# Shaping a nanobody against Csm2

The target was Csm2, a type III-A CRISPR-associated protein from a Candidatus Bathyarchaeota archaeon, and the binder was a nanobody of 112 residues.

Target sequence: MEDSRFRDLLELIVKGDLKTLEAILPRLKSEVSSDREKGYLKAIEGIILSLKKDSPNLYVKMVYTMDRASIEREIENIKRIFLERPRLLSDEFQEGFFTCIIDFMKVLSSSR

Starting nanobody sequence: EVQLVESGGGLVQAGGSLRLSCVASGINIRNSVIAWYRQPPGNERDWVATIALSSTAYADSVKGRFTVSRDNAKNTLYLQMNSLEPEDTATYYCWDEFFDIWGQGTLVTVSS

The site was mostly helical. It included hydrophobic target residues such as Y59, V60, I78, F97, F98 and I101, polar ones such as K42, S50 and E74, and a loop running through K53 to L58. Numbering is sequential along each chain and follows no antibody scheme. Both chains began with an F98, so its owner is always specified.

All structures and binding effects described here were computed, and however plausible, they remain unmeasured predictions. Each design made one substitution in the parent, meaning the best binder up to that point.

## 1. S54G

With S54G in place, the binder was predicted to match the parent. In CDR2, S54 had hydrogen-bonded to target E74, whereas glycine only brushed E74 and N77. Losing the hydroxyl cost little, suggesting that this bond contributed little net energy. The parent was retained.

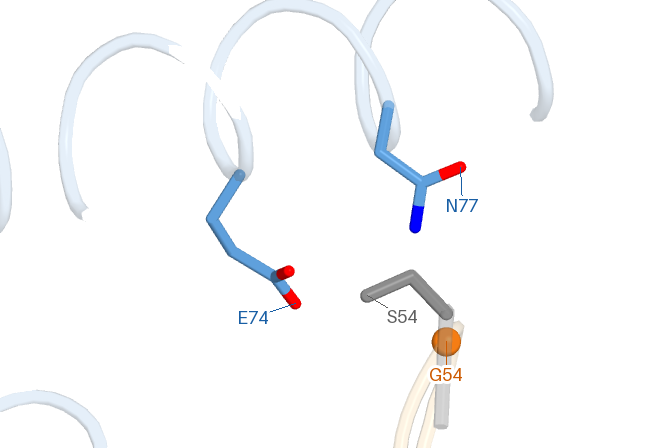
S54G beside target E74 and N77, with the old side chain gray, the new one orange and target residues blue. Here and below, any dashes link polar atoms that lie close in one sampled model; the discussion ignores those that don't recur across predictions.

## 2. E97A

When E97A was introduced into CDR3, predicted binding was greatly weakened. Binder E97 had hydrogen-bonded to target S50 and the backbone of Y59 and V60, while resting against S50, L58 and Y59. Alanine has no carboxylate to accept such bonds, which probably explains why no reliable complex emerged. The glutamate stayed.

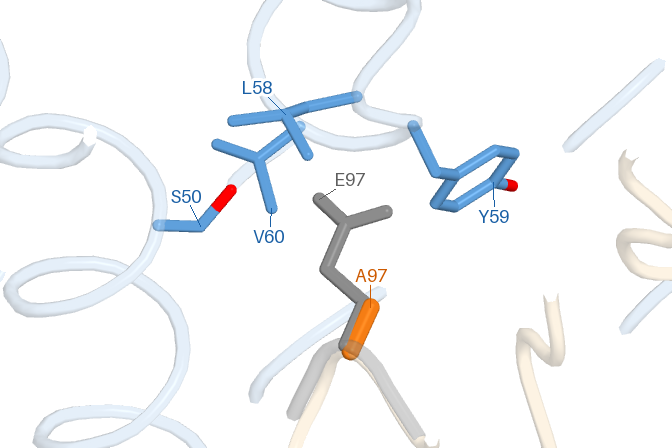
E97A overlaid on the parent's pose, with target S50, L58, Y59 and V60.

## 3. T50V

The T50V variant's modelled grip was no tighter or looser than before. This CDR2 threonine had only grazed target N57, and valine, similar in shape but lacking the hydroxyl, grazed N57 and M62. Such light contact apparently left the target indifferent to the change, which was not adopted.

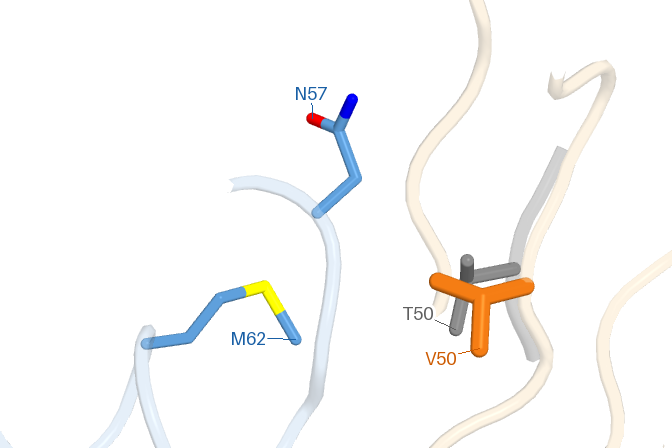
T50V near target N57 and M62.

## 4. E97Y

Computed binding after E97Y deteriorated sharply, and the binder could not be placed with confidence. Tyrosine can form hydrogen bonds, but its bulky, neutral ring is a poor copy of the carboxylate that had engaged target S50 and the Y59 and V60 backbone. The substitution was discarded.

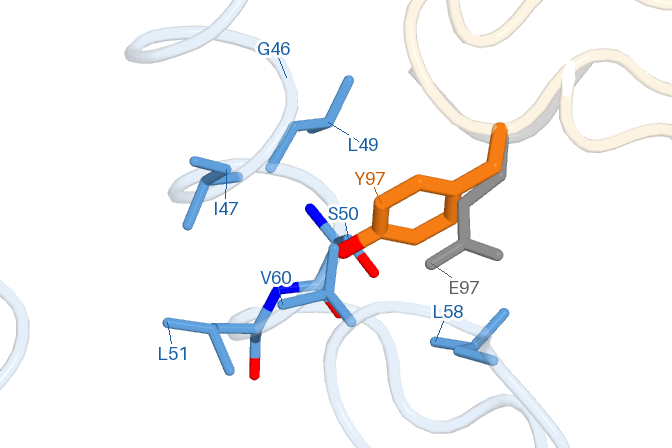
E97Y overlaid on the parent's pose, among target residues including I47, S50, L58 and V60.

## 5. E97H

Versus the parent, E97H was predicted to bind far worse, again without a trustworthy pose. Histidine is polar and smaller than tyrosine, yet it fared no better. Together, these substitutions suggested that target S50 and the nearby backbone needed glutamate's particular reach and charged oxygens. E97 was kept.

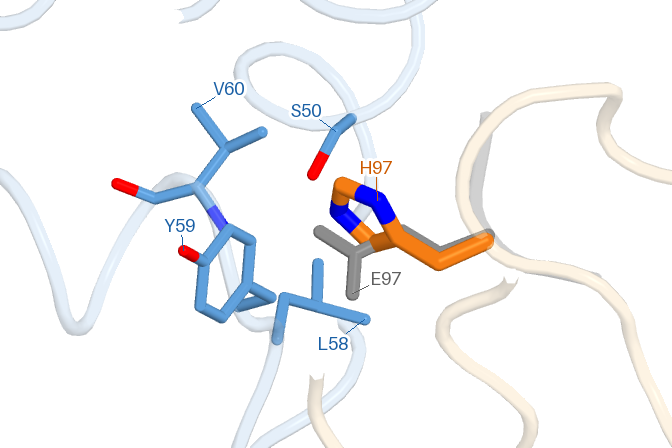
E97H overlaid on the parent's pose, with target S50, L58, Y59 and V60.

## 6. S55I

With S55I in place, the binder outperformed the parent in the prediction. The CDR2 serine had scarcely reached target M62, but isoleucine settled against Y59, M66 and E74. Binder F98 also gained contact with target A43 and I47. A branched hydrocarbon plausibly covered greasy surface that serine had left open. This design became the parent.

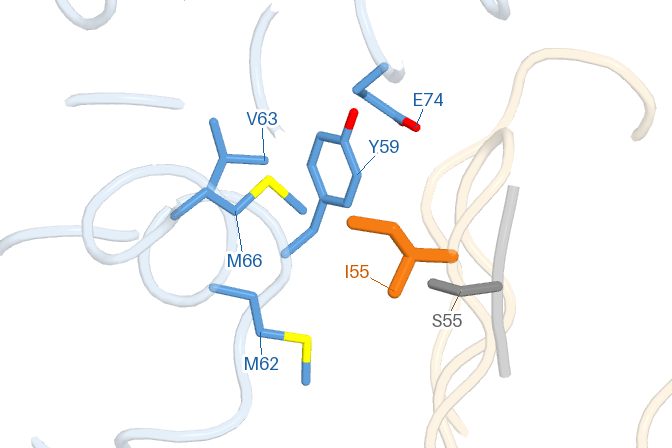
S55I with target Y59, M62, V63, M66 and E74.

## 7. F98Q

When F98Q was introduced into the binder's CDR3, modelled binding was severely weakened and no dependable pose was found. The phenyl ring had nestled among target A43, G46, I47, Y59, V60, F97 and I101. This largely nonpolar pocket presumably offered little to a polar amide, and the substitution was dropped.

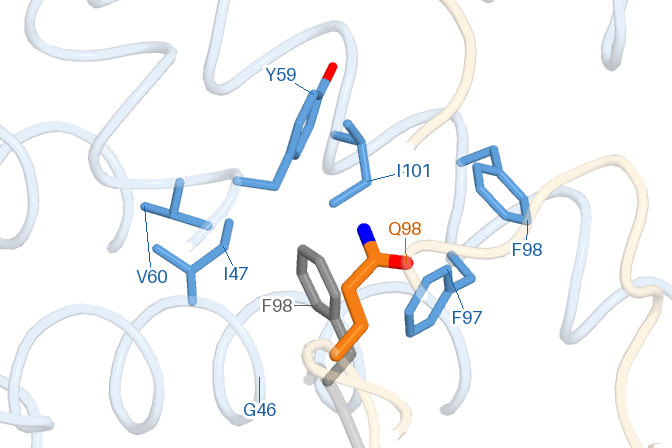
Binder F98Q with target residues including G46, I47, V60, F97 and I101.

## 8. A52Y

The A52Y variant's predicted grip was far looser than before. In CDR2, the methyl group of A52 had lain directly against target Y59. The variant yielded no credible complex, so the cause could only be inferred, but a large ring probably had no room there. Alanine remained.

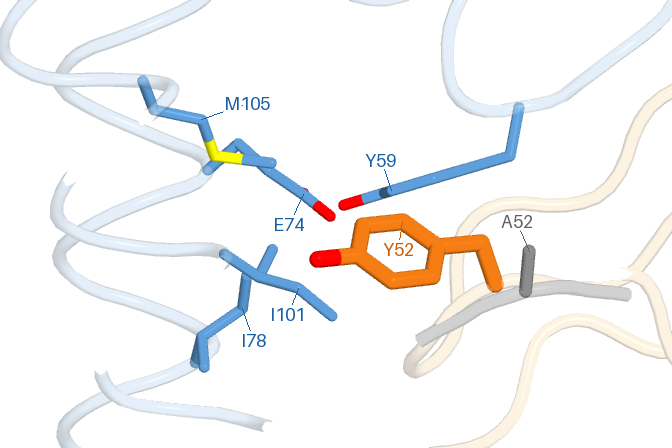
A52Y overlaid on the parent's pose, with target Y59, E74, I78, I101 and M105.

## 9. D100V

Computed binding after D100V deteriorated. The CDR3 aspartate had leaned on target L49, which valine hardly reached. Binder F98 also lost target Y59, and binder F99 lost target F97. Although valine might seem a natural partner for leucine, its branching may have disturbed the loop. D100 was retained.

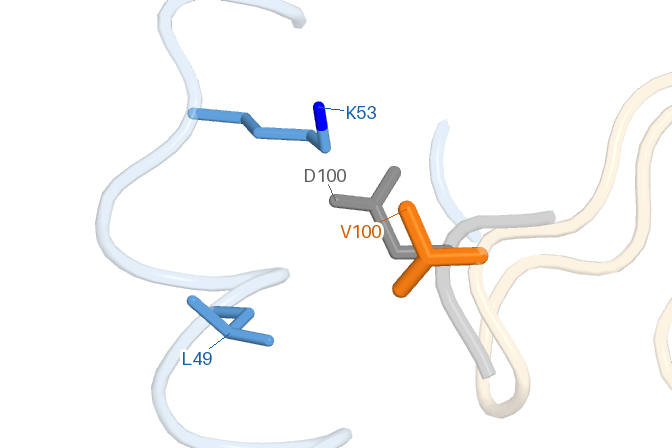
D100V near target L49 and K53.

## 10. A52L

Versus the parent, A52L was expected to bind much worse. Leucine still met target Y59, but binder S54 lost its packing against N77, and binder I55 lost Y59 and M66. As with tyrosine, the likely problem was bulk, which here seemed to push neighbouring CDR2 residues away. The parent stood.

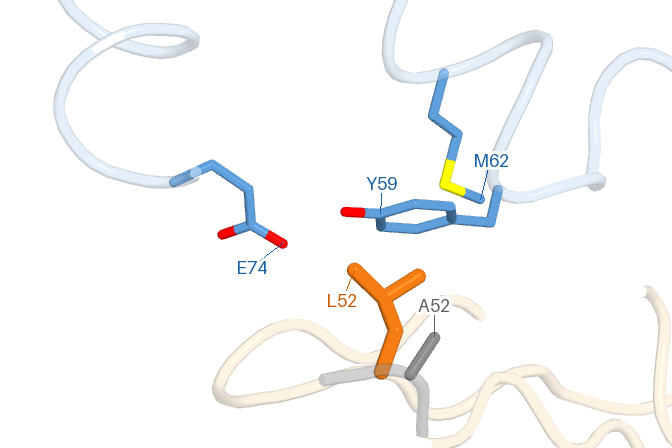
A52L with target Y59, M62 and E74.

## 11. F98I

With F98I in place, the binder was predicted to underperform the parent. Isoleucine kept target G46 and F97 but gave up A43, I47, Y59, V60 and I101, and binder D100 slipped off L49. Hydrophobicity seemingly made it less damaging than glutamine, but it could not fill the ring's space. It was not kept.

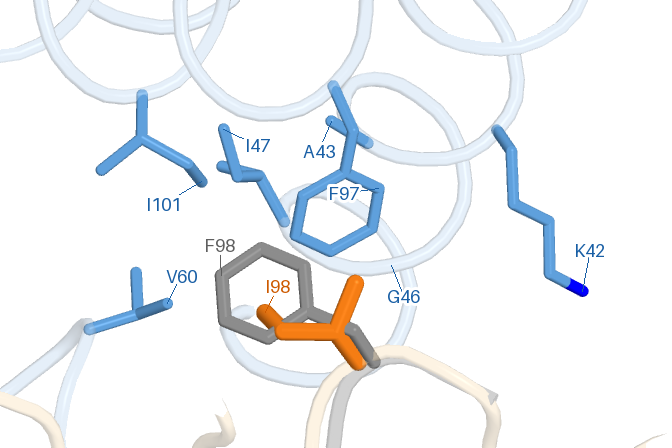
Binder F98I with target residues including A43, G46, I47, F97 and I101.

## 12. F98S

When F98S was introduced into the binder, predicted binding was drastically weakened, leaving the pose uncertain. Small and polar, serine offered neither the volume nor the oily surface that phenylalanine had presented to target I47, V60, F97 and I101. The pocket appeared to need both, and phenylalanine stayed.

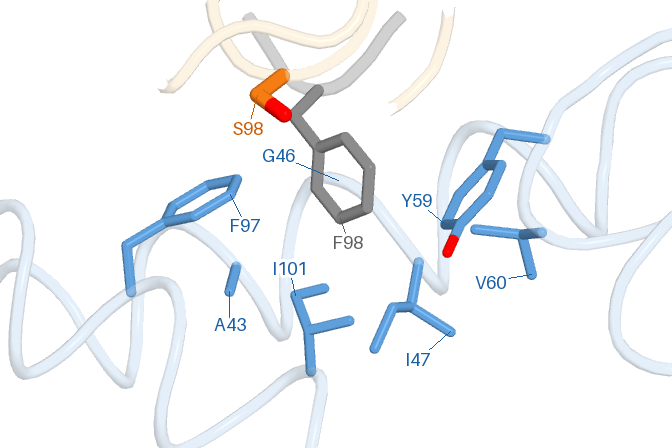
Binder F98S with target residues including I47, Y59, V60, F97 and I101.

## 13. V33P

The V33P variant's modelled grip was looser than before. Both valine and proline touched target Y59 from CDR1, although binder F98 lost target A43. These contacts hardly explained the decline. Proline's constrained backbone and missing amide hydrogen may have mattered, and the substitution was set aside.

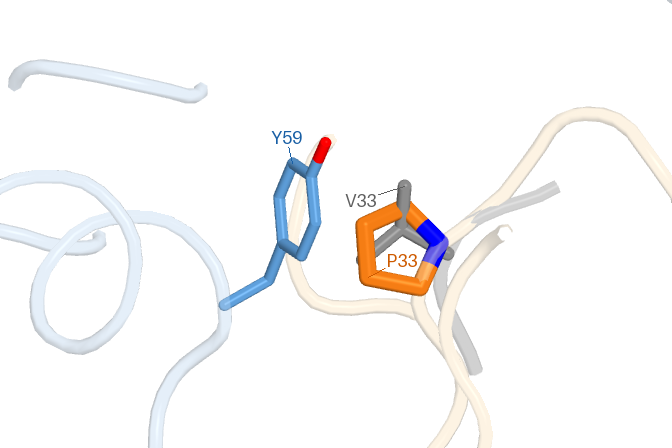
V33P beside target Y59.

## 14. N28R

Predicted binding after N28R remained comparable. The CDR1 asparagine had skimmed target Q94, and arginine skimmed D91 and Q94 without forming a salt bridge. The position seemed too peripheral for the added charge to help, so the parent was unchanged.

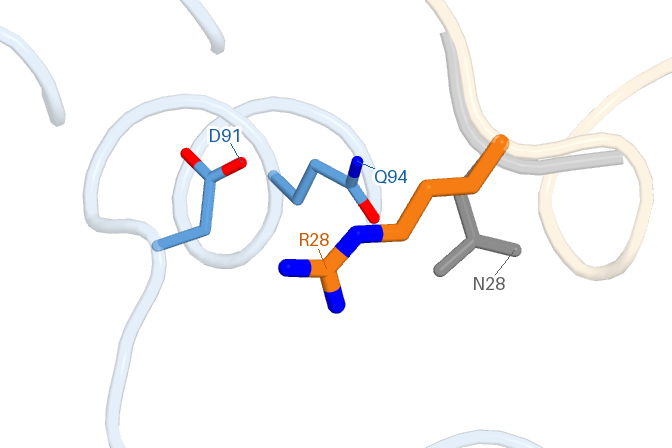
N28R near target D91 and Q94.

## 15. F99E

Versus the parent, F99E was computed to bind about equally well. This CDR3 ring had rested against target K42, F93 and F97, whereas glutamate formed a salt bridge with K42. Binder R30 gained target F82 and a hydrogen bond to Q94, and binder N31 gained F97. Meanwhile, binder L53 lost I78, and binder F98 lost A43 and Y59. Gains and losses apparently cancelled, and F99 stayed.

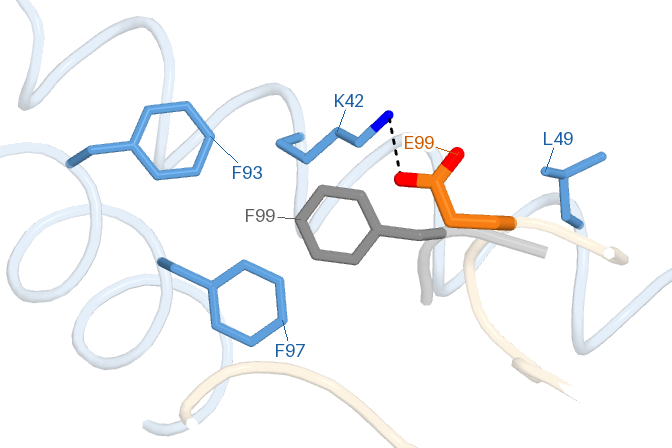
F99E with target K42, L49, F93 and F97.

## 16. N31M

With N31M in place, the binder was predicted to outperform the parent. In CDR1, asparagine had contacted target F98, and methionine extended that contact to R85 and Q94. Binder R30 gained a hydrogen bond to the target's E84 backbone, although binder F98 lost Y59. A longer, flexible, nonpolar chain probably suited the aromatic neighbour better. This design became the parent.

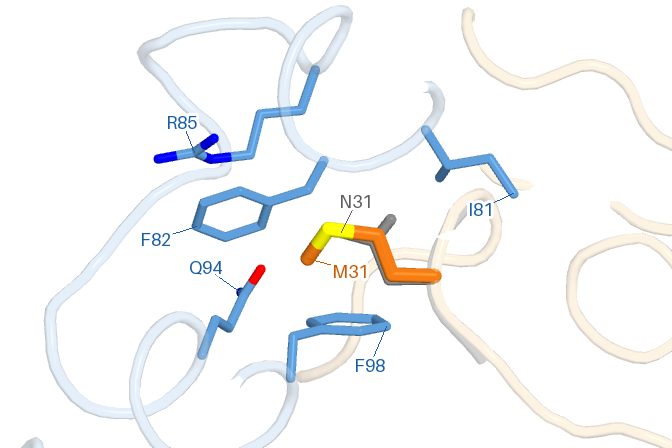
N31M with target I81, F82, R85, Q94 and F98.

## 17. S54W

When S54W was introduced, modelled binding was greatly weakened. In this parent, S54 hydrogen-bonded to target E74 and N77. Tryptophan kept the E74 bond and spread across E74, N77, I78 and I81, but binder R30 lost its bond to E84 and binder L53 lost Y59. Since glycine had been tolerated, bulk probably shifted the binder despite the broader local contact. Serine was retained.

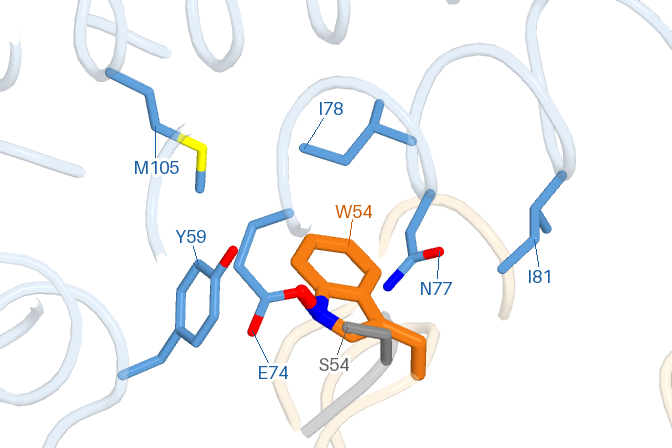
S54W with target residues including Y59, E74, N77, I78 and I81.

## 18. I55Y

The I55Y variant's predicted grip was looser than before. Tyrosine kept target Y59 but exchanged M66 and E74 for M62. Binder F98 regained Y59 while losing A43 and I47, and binder D100 lost L49. The larger ring seemed to unsettle CDR3 from a distance, so isoleucine remained.

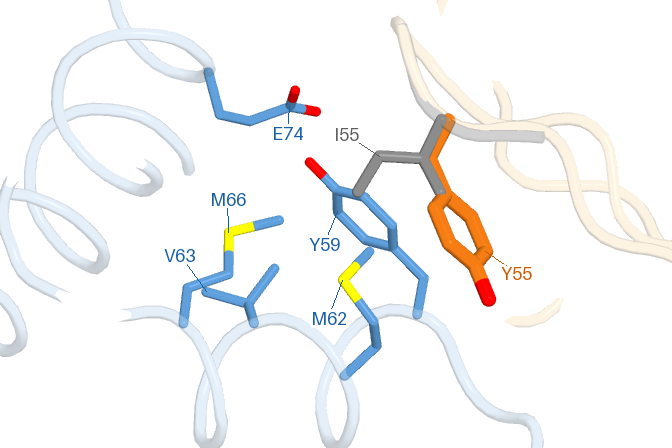
I55Y with target Y59, M62, V63, M66 and E74.

## 19. V33F

Computed binding after V33F improved. Where valine and proline had reached only target Y59, phenylalanine also met target F97, F98 and I101, apparently filling spare room in a hydrophobic cluster. Binder Y37 gained target K53 and S55, and binder M31 traded Q94 for F82, while binder R30 lost E84 and R85. The substitution was carried forward.

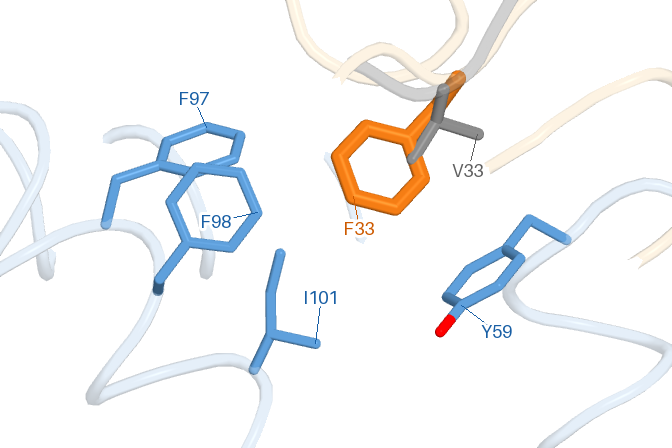
V33F with target Y59, F97, F98 and I101.

## The resulting binder

The best design combined S55I, N31M and V33F. It was predicted to bind far better than the starting nanobody, with a confidently modelled interface.

Final sequence: EVQLVESGGGLVQAGGSLRLSCVASGINIRMSFIAWYRQPPGNERDWVATIALSITAYADSVKGRFTVSRDNAKNTLYLQMNSLEPEDTATYYCWDEFFDIWGQGTLVTVSS

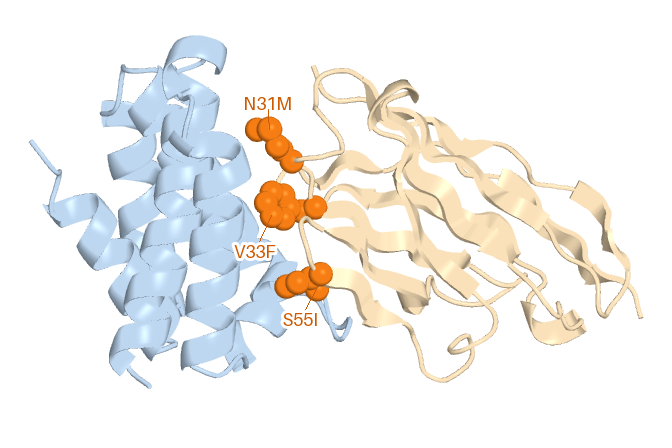
The whole final complex, with the target pale blue, the binder pale orange and side chains differing from the start as orange spheres.

## What the target favored

The predictions favored two CDR3 anchors. Binder E97 supplied a carboxylate to target S50 and the Y59 and V60 backbone, and binder F98 filled the pocket lined by A43, G46, I47, V60, F97 and I101. Every replacement tried at either position was harmful. Beside them, aspartate was preferred to valine at binder position 100.

Around these anchors, the models favored nonpolar side chains sized to the available space. In the final complex, binder F33 lay against target Y59, F97, F98 and I101, binder M31 against target I81, F82 and F98, and binder I55 against target Y59 and M62. Binder positions 52 and 54 did best when small. Positions 28, 50 and 99 tolerated the substitutions tried but gained nothing.

The changes to avoid, by these predictions, were removing either anchor, adding bulk at binder positions 52 or 54, and placing proline at 33 or tyrosine at 55. Added hydrophobic surface appeared to help only where it fitted without displacing the rest of the interface.